# Fitting a nanobody to a plasmid stabilization system protein

This site mixes nonpolar and aromatic side chains with charged ones, mostly acidic, so a binder must cover greasy surface without burying unpaired charges. The target is a plasmid stabilization system protein from Cyanophyceae, and the binder is a nanobody. All structures and binding changes here are computed by a model, not measured.

Target sequence: MAKNIVFTPEAEDDSDQGYFWYESKKIGLGREFLTAVDACLQRISRNPRIYQTIYKDYRRAVVRRFPYSILYEETTTEVIVYAVFNSRQDPDKWRDRLQ

Starting nanobody: QVQLVESGGGLVRTGGSLRLSCAASGSDLGLGYIKWYRQAPGLQREWIATIYLAGLVSYASSVEGRFTGSRENEETVYLYLNNLEPEDTAVYYCEVIGVDDGETYWGQGTQVTVSS

A model of the two together, with the target as the first chain:
């Protein structure tokens, strides 16, 4: 049974910014970006432990085709997404969001 | 500008099911996120689900496992309400936030009433 995915407001904003940035480069590319993020989240939802922890209980998933990662944590009832960040240009963006 | 129309509400018995629809129109639909909220009499509006552009759905814990969201296309989403209880009685709203203007758009809502 797939586990429910919930975004923090900051992570939701990350996805929106990524959409806008790619769409501004090429019509339709923002949708491709969100589709790749969604596919990554569906893999996490089916198996939240598929990616190893990087700090405490936080895990980092790699988004295919784009230089993006998803920072998340599994709780008893859900998966919380804390960041959707460009891992090449801003690899430490997520650090200010954890505690 | 974005306009939203909710539909599909009604009166059902405990244990019953309904399908709500949200039809969105306007130039800002490229955002893709459509959120469902509900408001029972005397309570604050409660987020219950977000339906993302590519089909992912996030649920509030109060409805997870009983409600199912789905997307038909960029303009239309559904919320399937199953195993309804009297506590689910509320006006149900969908919401979109416009990326270009940052404003919240929502409709008039659709009433769901669950009788014992």

Numbering is sequential along each chain. Each candidate makes substitutions in the working design, the best nanobody so far.

## Candidate 1: Y33->F

In CDR1, Y33 lies against target E12 and hydrogen-bonds to target D16. What happens without its hydroxyl?

Result: Predicted affinity decreases. No reliable pose emerges, but losing the hydrogen bond is a plausible cause.

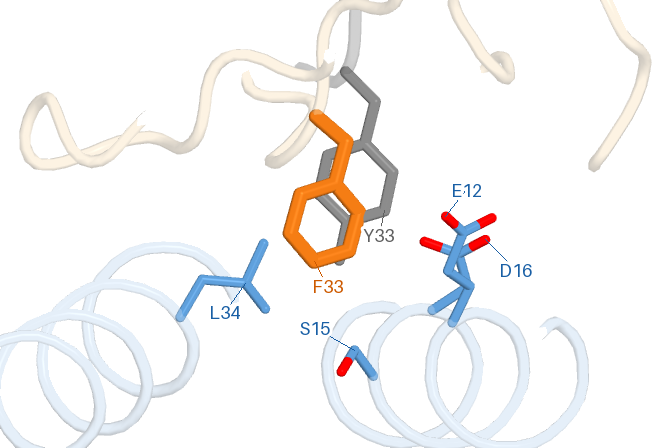
Y33->F near target E12 and D16, with the old side chain gray, the new one orange and target residues blue. Throughout, dashed lines are the polar contacts of just the one model drawn; a bond that most other predictions lack is treated as absent in the text.

## Candidate 2: Y52->E

In CDR2, Y52 rests on target F7. How does glutamate fare there?

Result: Predicted binding is much weaker. The pose is uncertain, but a carboxylate probably makes a poor partner for the nonpolar ring.

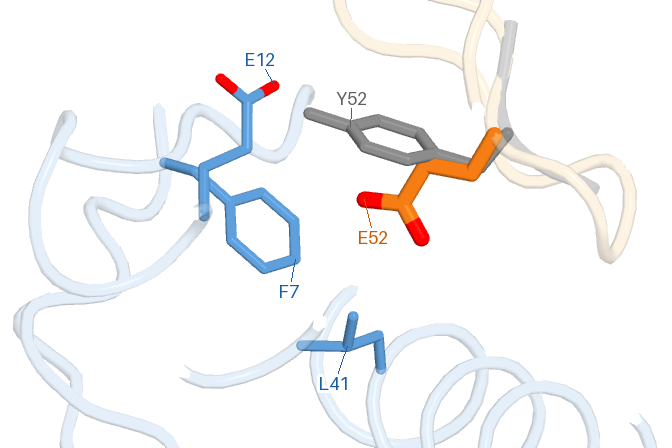
Y52->E near target F7, E12 and L41.

## Candidate 3: Y33->L/A54->L/L56->G

Y33 contacts target E12 and D16. In CDR2, A54 meets target T35 and D38, and L56 meets target I5 and L41. What do two leucines and a glycine do?

Result: The candidate ranks far lower and cannot be placed reliably. Lost hydrogen bonding and lost nonpolar contact may both contribute.

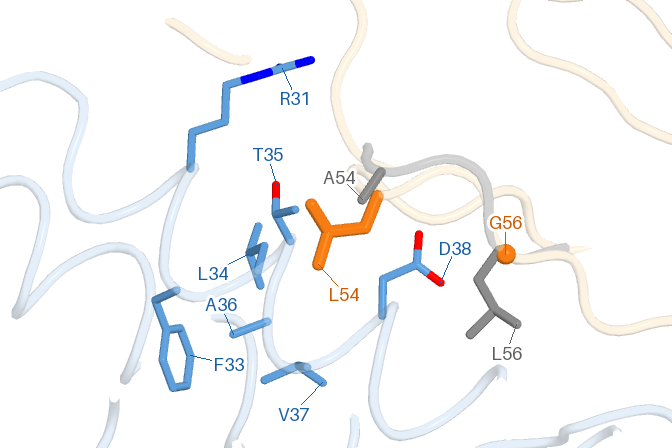
A54->L/L56->G with target L34, T35 and D38.

## Candidate 4: G55->S

The backbone of G55, in CDR2, hydrogen-bonds to target D38. What does a small side chain change?

Result: It is predicted to be deleterious. The geometry is unresolved, though this turn may need glycine's flexibility.

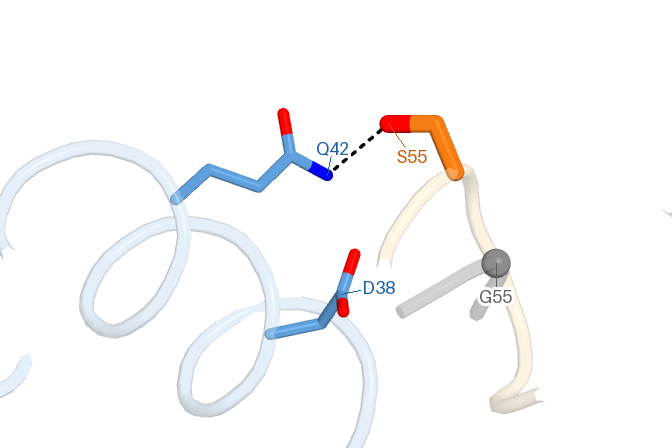
G55->S beside target D38 and Q42.

## Candidate 5: Y33->H/K35->I/S58->F

In CDR1, Y33 hydrogen-bonds to target D16 and K35 forms a salt bridge with target E12. In CDR2, S58 hydrogen-bonds to the backbone of target I5. What if all three change?

Result: Predicted affinity is lower, with no dependable pose. Isoleucine and phenylalanine cannot keep those polar interactions, which may explain the decline.

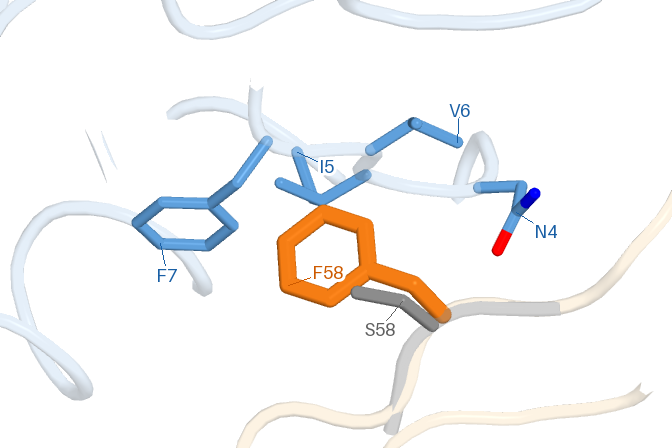
S58->F beside target N4, I5, V6 and F7.

## Candidate 6: G32->L/Y52->W/T104->P

Y52 touches target F7, while G32 in CDR1 and T104 in CDR3 lack stable target contacts. How do leucine, tryptophan and proline compare?

Result: Predicted affinity increases greatly, and this becomes the working design. W52 reaches target F7, V37, D38 and L41, while L32 and P104 make no consistent contact. The larger ring is a likely contributor, though it is not tested alone.

The pose also shifts. Binder K35 gains a salt bridge to target D16, and framework W47 settles against target F7 and E12. Binder Y33 and S58 lose their hydrogen bonds, and A54 stops packing against target D38.

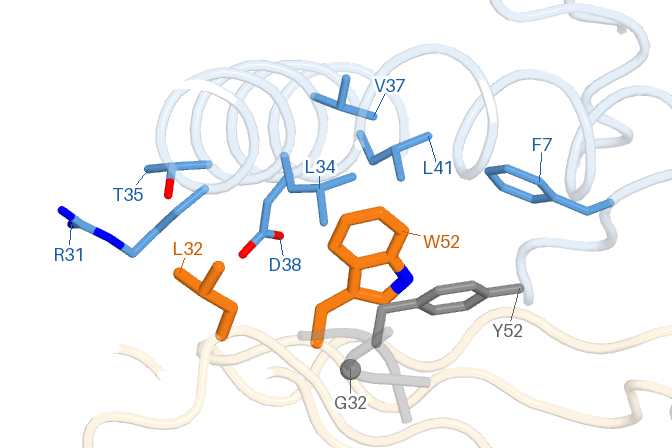
G32->L/Y52->W with target F7, V37, D38 and L41.

## Candidate 7: S58->T

S58 now sits against target I5 and F7. What does an extra methyl group do?

Result: Predicted binding is stronger, and T58 is carried forward. It touches the same residues, perhaps fitting their nonpolar surface more snugly.

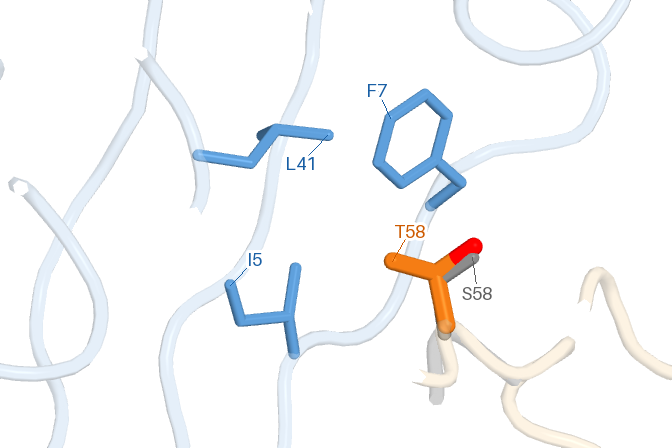
S58->T near target I5, F7 and L41.

## Candidate 8: L32->V/Y33->Q/T58->W

L32 has no regular partner, Y33 now leans on target L34, and T58 touches target I5 and F7. What follows from shrinking the first two and enlarging the third?

Result: Predicted affinity decreases sharply, leaving the pose in doubt. Tryptophan may crowd the target strand, and glutamine may cover target L34 poorly.

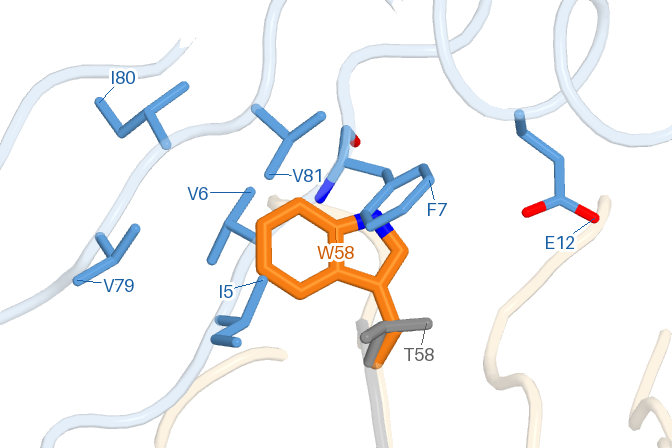
T58->W with target I5, V6, F7 and E12.

## Candidate 9: L56->G

L56 covers target I5 and L41. What if only this side chain is removed?

Result: The substitution is predicted to be strongly deleterious. No trustworthy pose results, but glycine presumably leaves the hydrophobic patch uncovered.

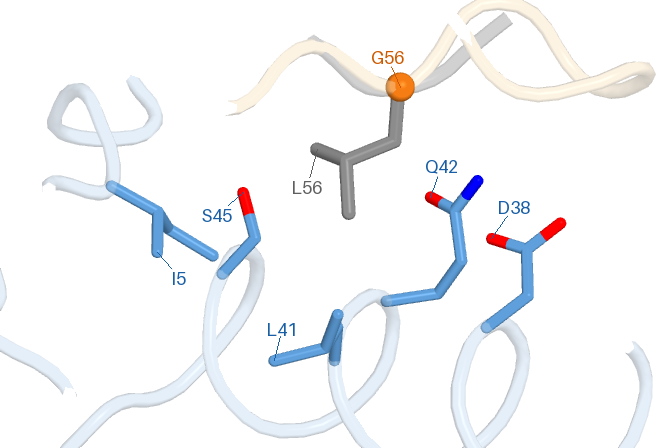
L56->G near target I5, D38 and L41.

## Candidate 10: L32->D/K35->W/I97->W

L32 lacks a stable contact, K35 pairs with target E12 and D16, and I97 in CDR3 touches target Y19. How do an acid and two tryptophans fare?

Result: They rank far lower, and the binding mode is unclear. Lost salt bridges and added bulk are both possible causes.

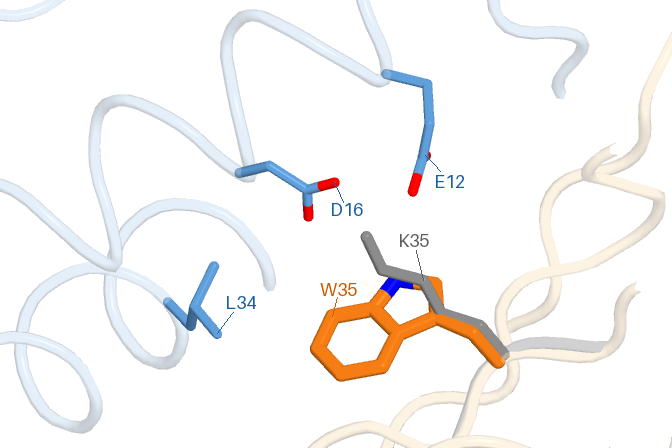
K35->W with target E12, D16 and L34.

## Candidate 11: A54->L

A54 hydrogen-bonds to target D38 through its backbone. Does a longer side chain matter?

Result: It is predicted to be neutral, so alanine stays. Leucine keeps the bond and adds packing against target D38 and Q42, polar partners that may offer it little.

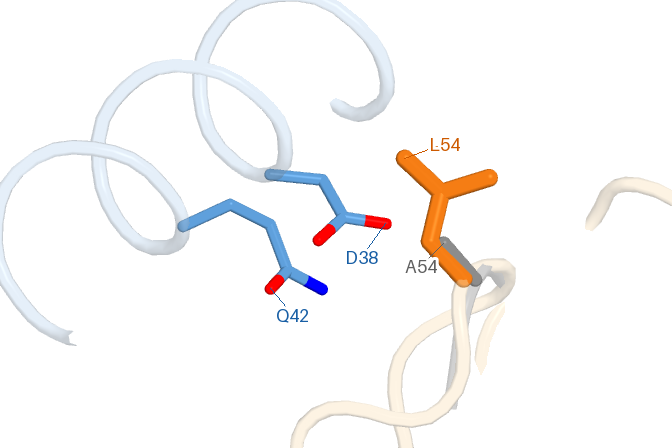
A54->L beside target D38 and Q42.

## Candidate 12: Y33->W/L53->Y/T58->V

Y33 contacts target L34, L53 in CDR2 grazes target R31 and D38, and T58 meets target I5 and F7. What do two larger aromatics and a valine bring?

Result: Predicted binding is far weaker, without a settled pose. Tyrosine may crowd the helix, or threonine's hydroxyl may matter.

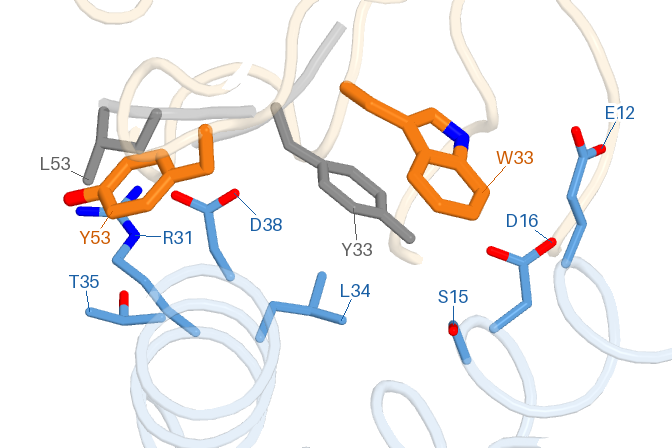
Y33->W/L53->Y near target R31, L34 and D38.

## Candidate 13: Y59->E/D100->Y/G102->M

Y59 in CDR2 pairs backbone to backbone with target I5 and F7. In CDR3, D100 brushes target I27, and the G102 backbone hydrogen-bonds to target Y19. What does replacing these three do?

Result: Predicted affinity is much lower. E59 keeps the pairing, Y100 packs against target I27, and M102 meets target F20, E23 and S24. Binder I97 and G98 also gain contacts, but framework E64 loses target N4 and V6. Repulsion between binder E59 and E64 is one possibility, though the contacts do not clearly explain so large a drop.

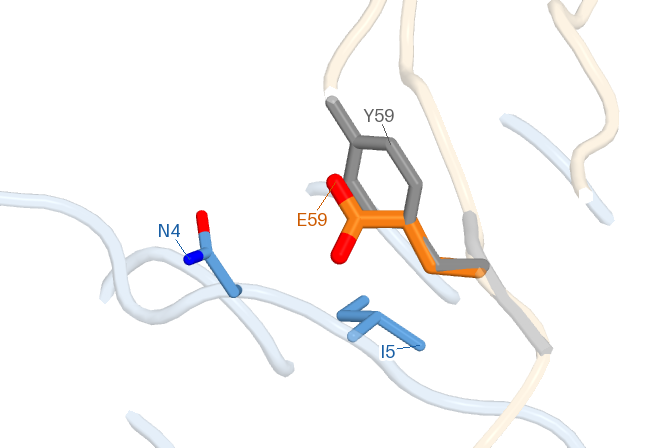
Y59->E beside target N4 and I5.

## Candidate 14: L32->Y/Y33->W/Y59->F

L32 has no lasting contact, Y33 touches target L34, and Y59 bonds to the backbone of target I5 and F7. How does this aromatic set compare?

Result: It ranks about the same and is not kept. W33 and F59 preserve those contacts, and Y32 skims target R31. Binder E64 loses packing against target N4, and G102 its bond to target Y19. Small effects may cancel.

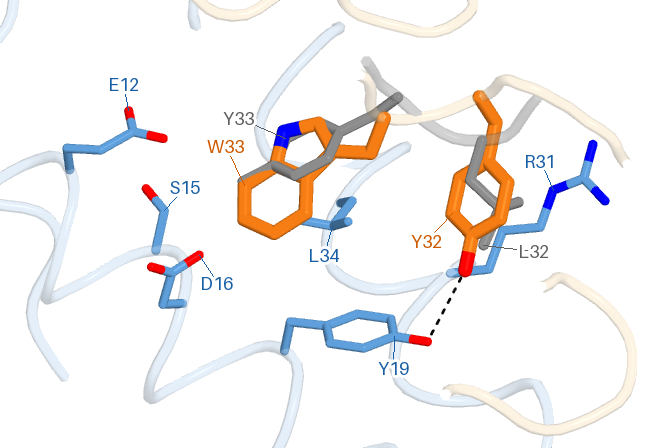
L32->Y/Y33->W near target Y19, R31 and L34.

## Candidate 15: K35->N/W52->N/L56->K

K35 bridges target E12 and D16, W52 lies on target L34, V37, D38 and L41, and L56 covers target I5 and L41. What happens with two asparagines and a lysine?

Result: Predicted affinity decreases steeply, and placement is unreliable. Losing both charge pairing and hydrophobic cover is the likely reason.

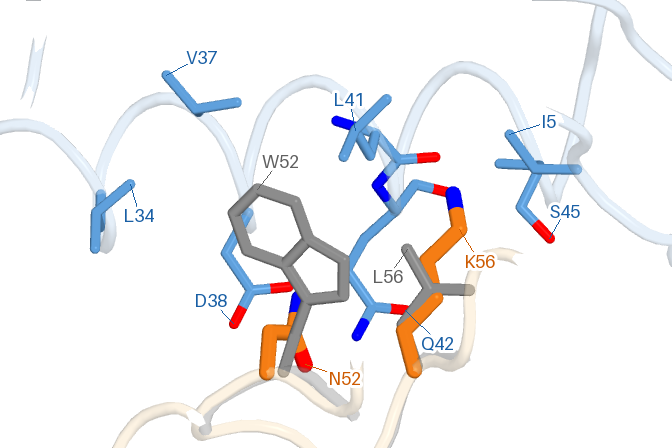
W52->N/L56->K with target I5, L34, V37 and L41.

## Candidate 16: K35->Y/L53->M/A54->N

K35 pairs with target E12 and D16, L53 lightly touches target R31 and D38, and the A54 backbone bonds to target D38. How do tyrosine, methionine and asparagine perform?

Result: The set ranks far lower, with an uncertain pose. Lost positive charge is a reasonable suspect, although K35 is never replaced alone.

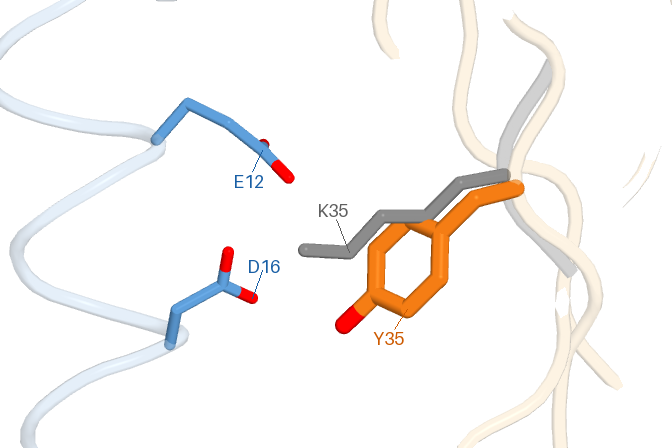
K35->Y beside target E12 and D16.

## Candidate 17: V99->Y

V99 in CDR3 just reaches target R31. What does an aromatic ring change?

Result: Predicted affinity is essentially unchanged, so valine stays. Y99 packs against target R31 and forms a backbone hydrogen bond to it. Why this brings no gain is unclear.

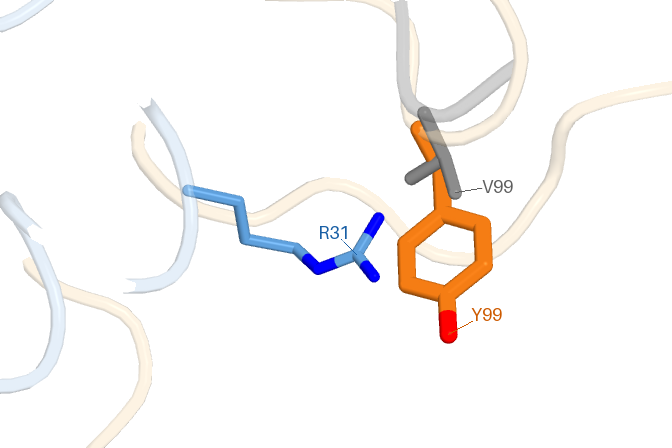
V99->Y beside target R31.

## Candidate 18: Y33->W/L53->P/D100->T

Y33 rests on target L34, L53 grazes target R31 and D38, and D100 brushes target I27. What do tryptophan, proline and threonine do together?

Result: The combination is predicted to be beneficial and is kept. W33 spans target R31 and L34, P53 has no stable contact, and T100 skims target I27 and R31. The backbones of binder G98 and V99 gain hydrogen bonds to target Y19 and R31, respectively.

Meanwhile, binder L56 loses target I5, G102 loses its bond to target Y19, and binder E95 approaches the like-charged target D16. Broader packing or a stiffer CDR2 may outweigh these costs, but no substitution is isolated.

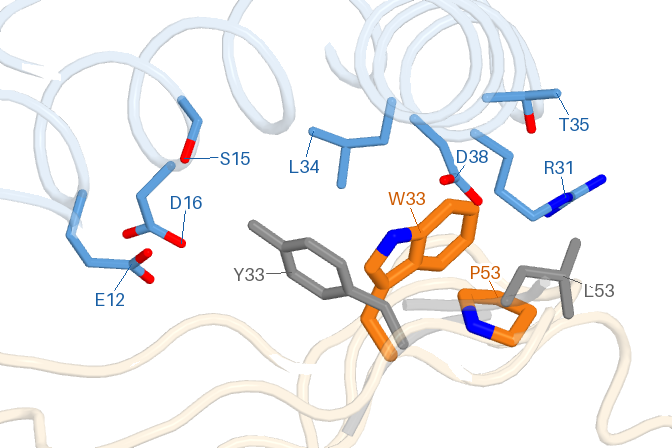
Y33->W/L53->P near target R31, L34 and D38.

## The final design

Candidate 18 is the best overall and ranks far higher than the start, with a confidently predicted interface. It carries G32->L/Y33->W/Y52->W/L53->P/S58->T/D100->T/T104->P.

Final sequence: QVQLVESGGGLVRTGGSLRLSCAASGSDLGLLWIKWYRQAPGLQREWIATIWPAGLVTYASSVEGRFTGSRENEETVYLYLNNLEPEDTAVYYCEVIGVTDGEPYWGQGTQVTVSS

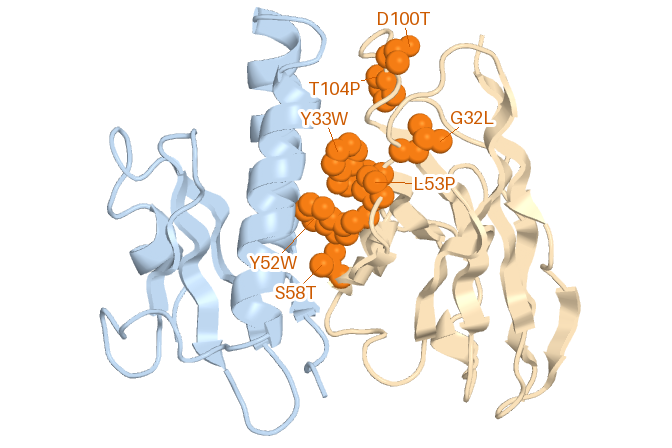
The final complex, with the target pale blue, the binder pale orange and side chains that differ from the start as orange spheres.

## What this target wants

The predictions favor a hydrophobic center: a large aromatic at binder position 52 over target L34, V37 and L41, leucine at 56 against target L41, and a compact threonine at 58 against target I5 and F7. Single substitutions support the importance of all three positions.

Around it, they favor an aromatic at binder 33, lysine at 35 facing target E12 and D16, and glycine at 55. Binder Y59 supplies backbone pairing, W47 covers target F7, and binder I97 and P104 meet target Y19 and F20.

They disfavor an acid at binder 52 and glycine at 56. On the weaker evidence of combined substitutions, they also disfavor losing K35 or placing large aromatics at 58. Extra contact alone, as at binder 54 and 99, does not raise predicted affinity.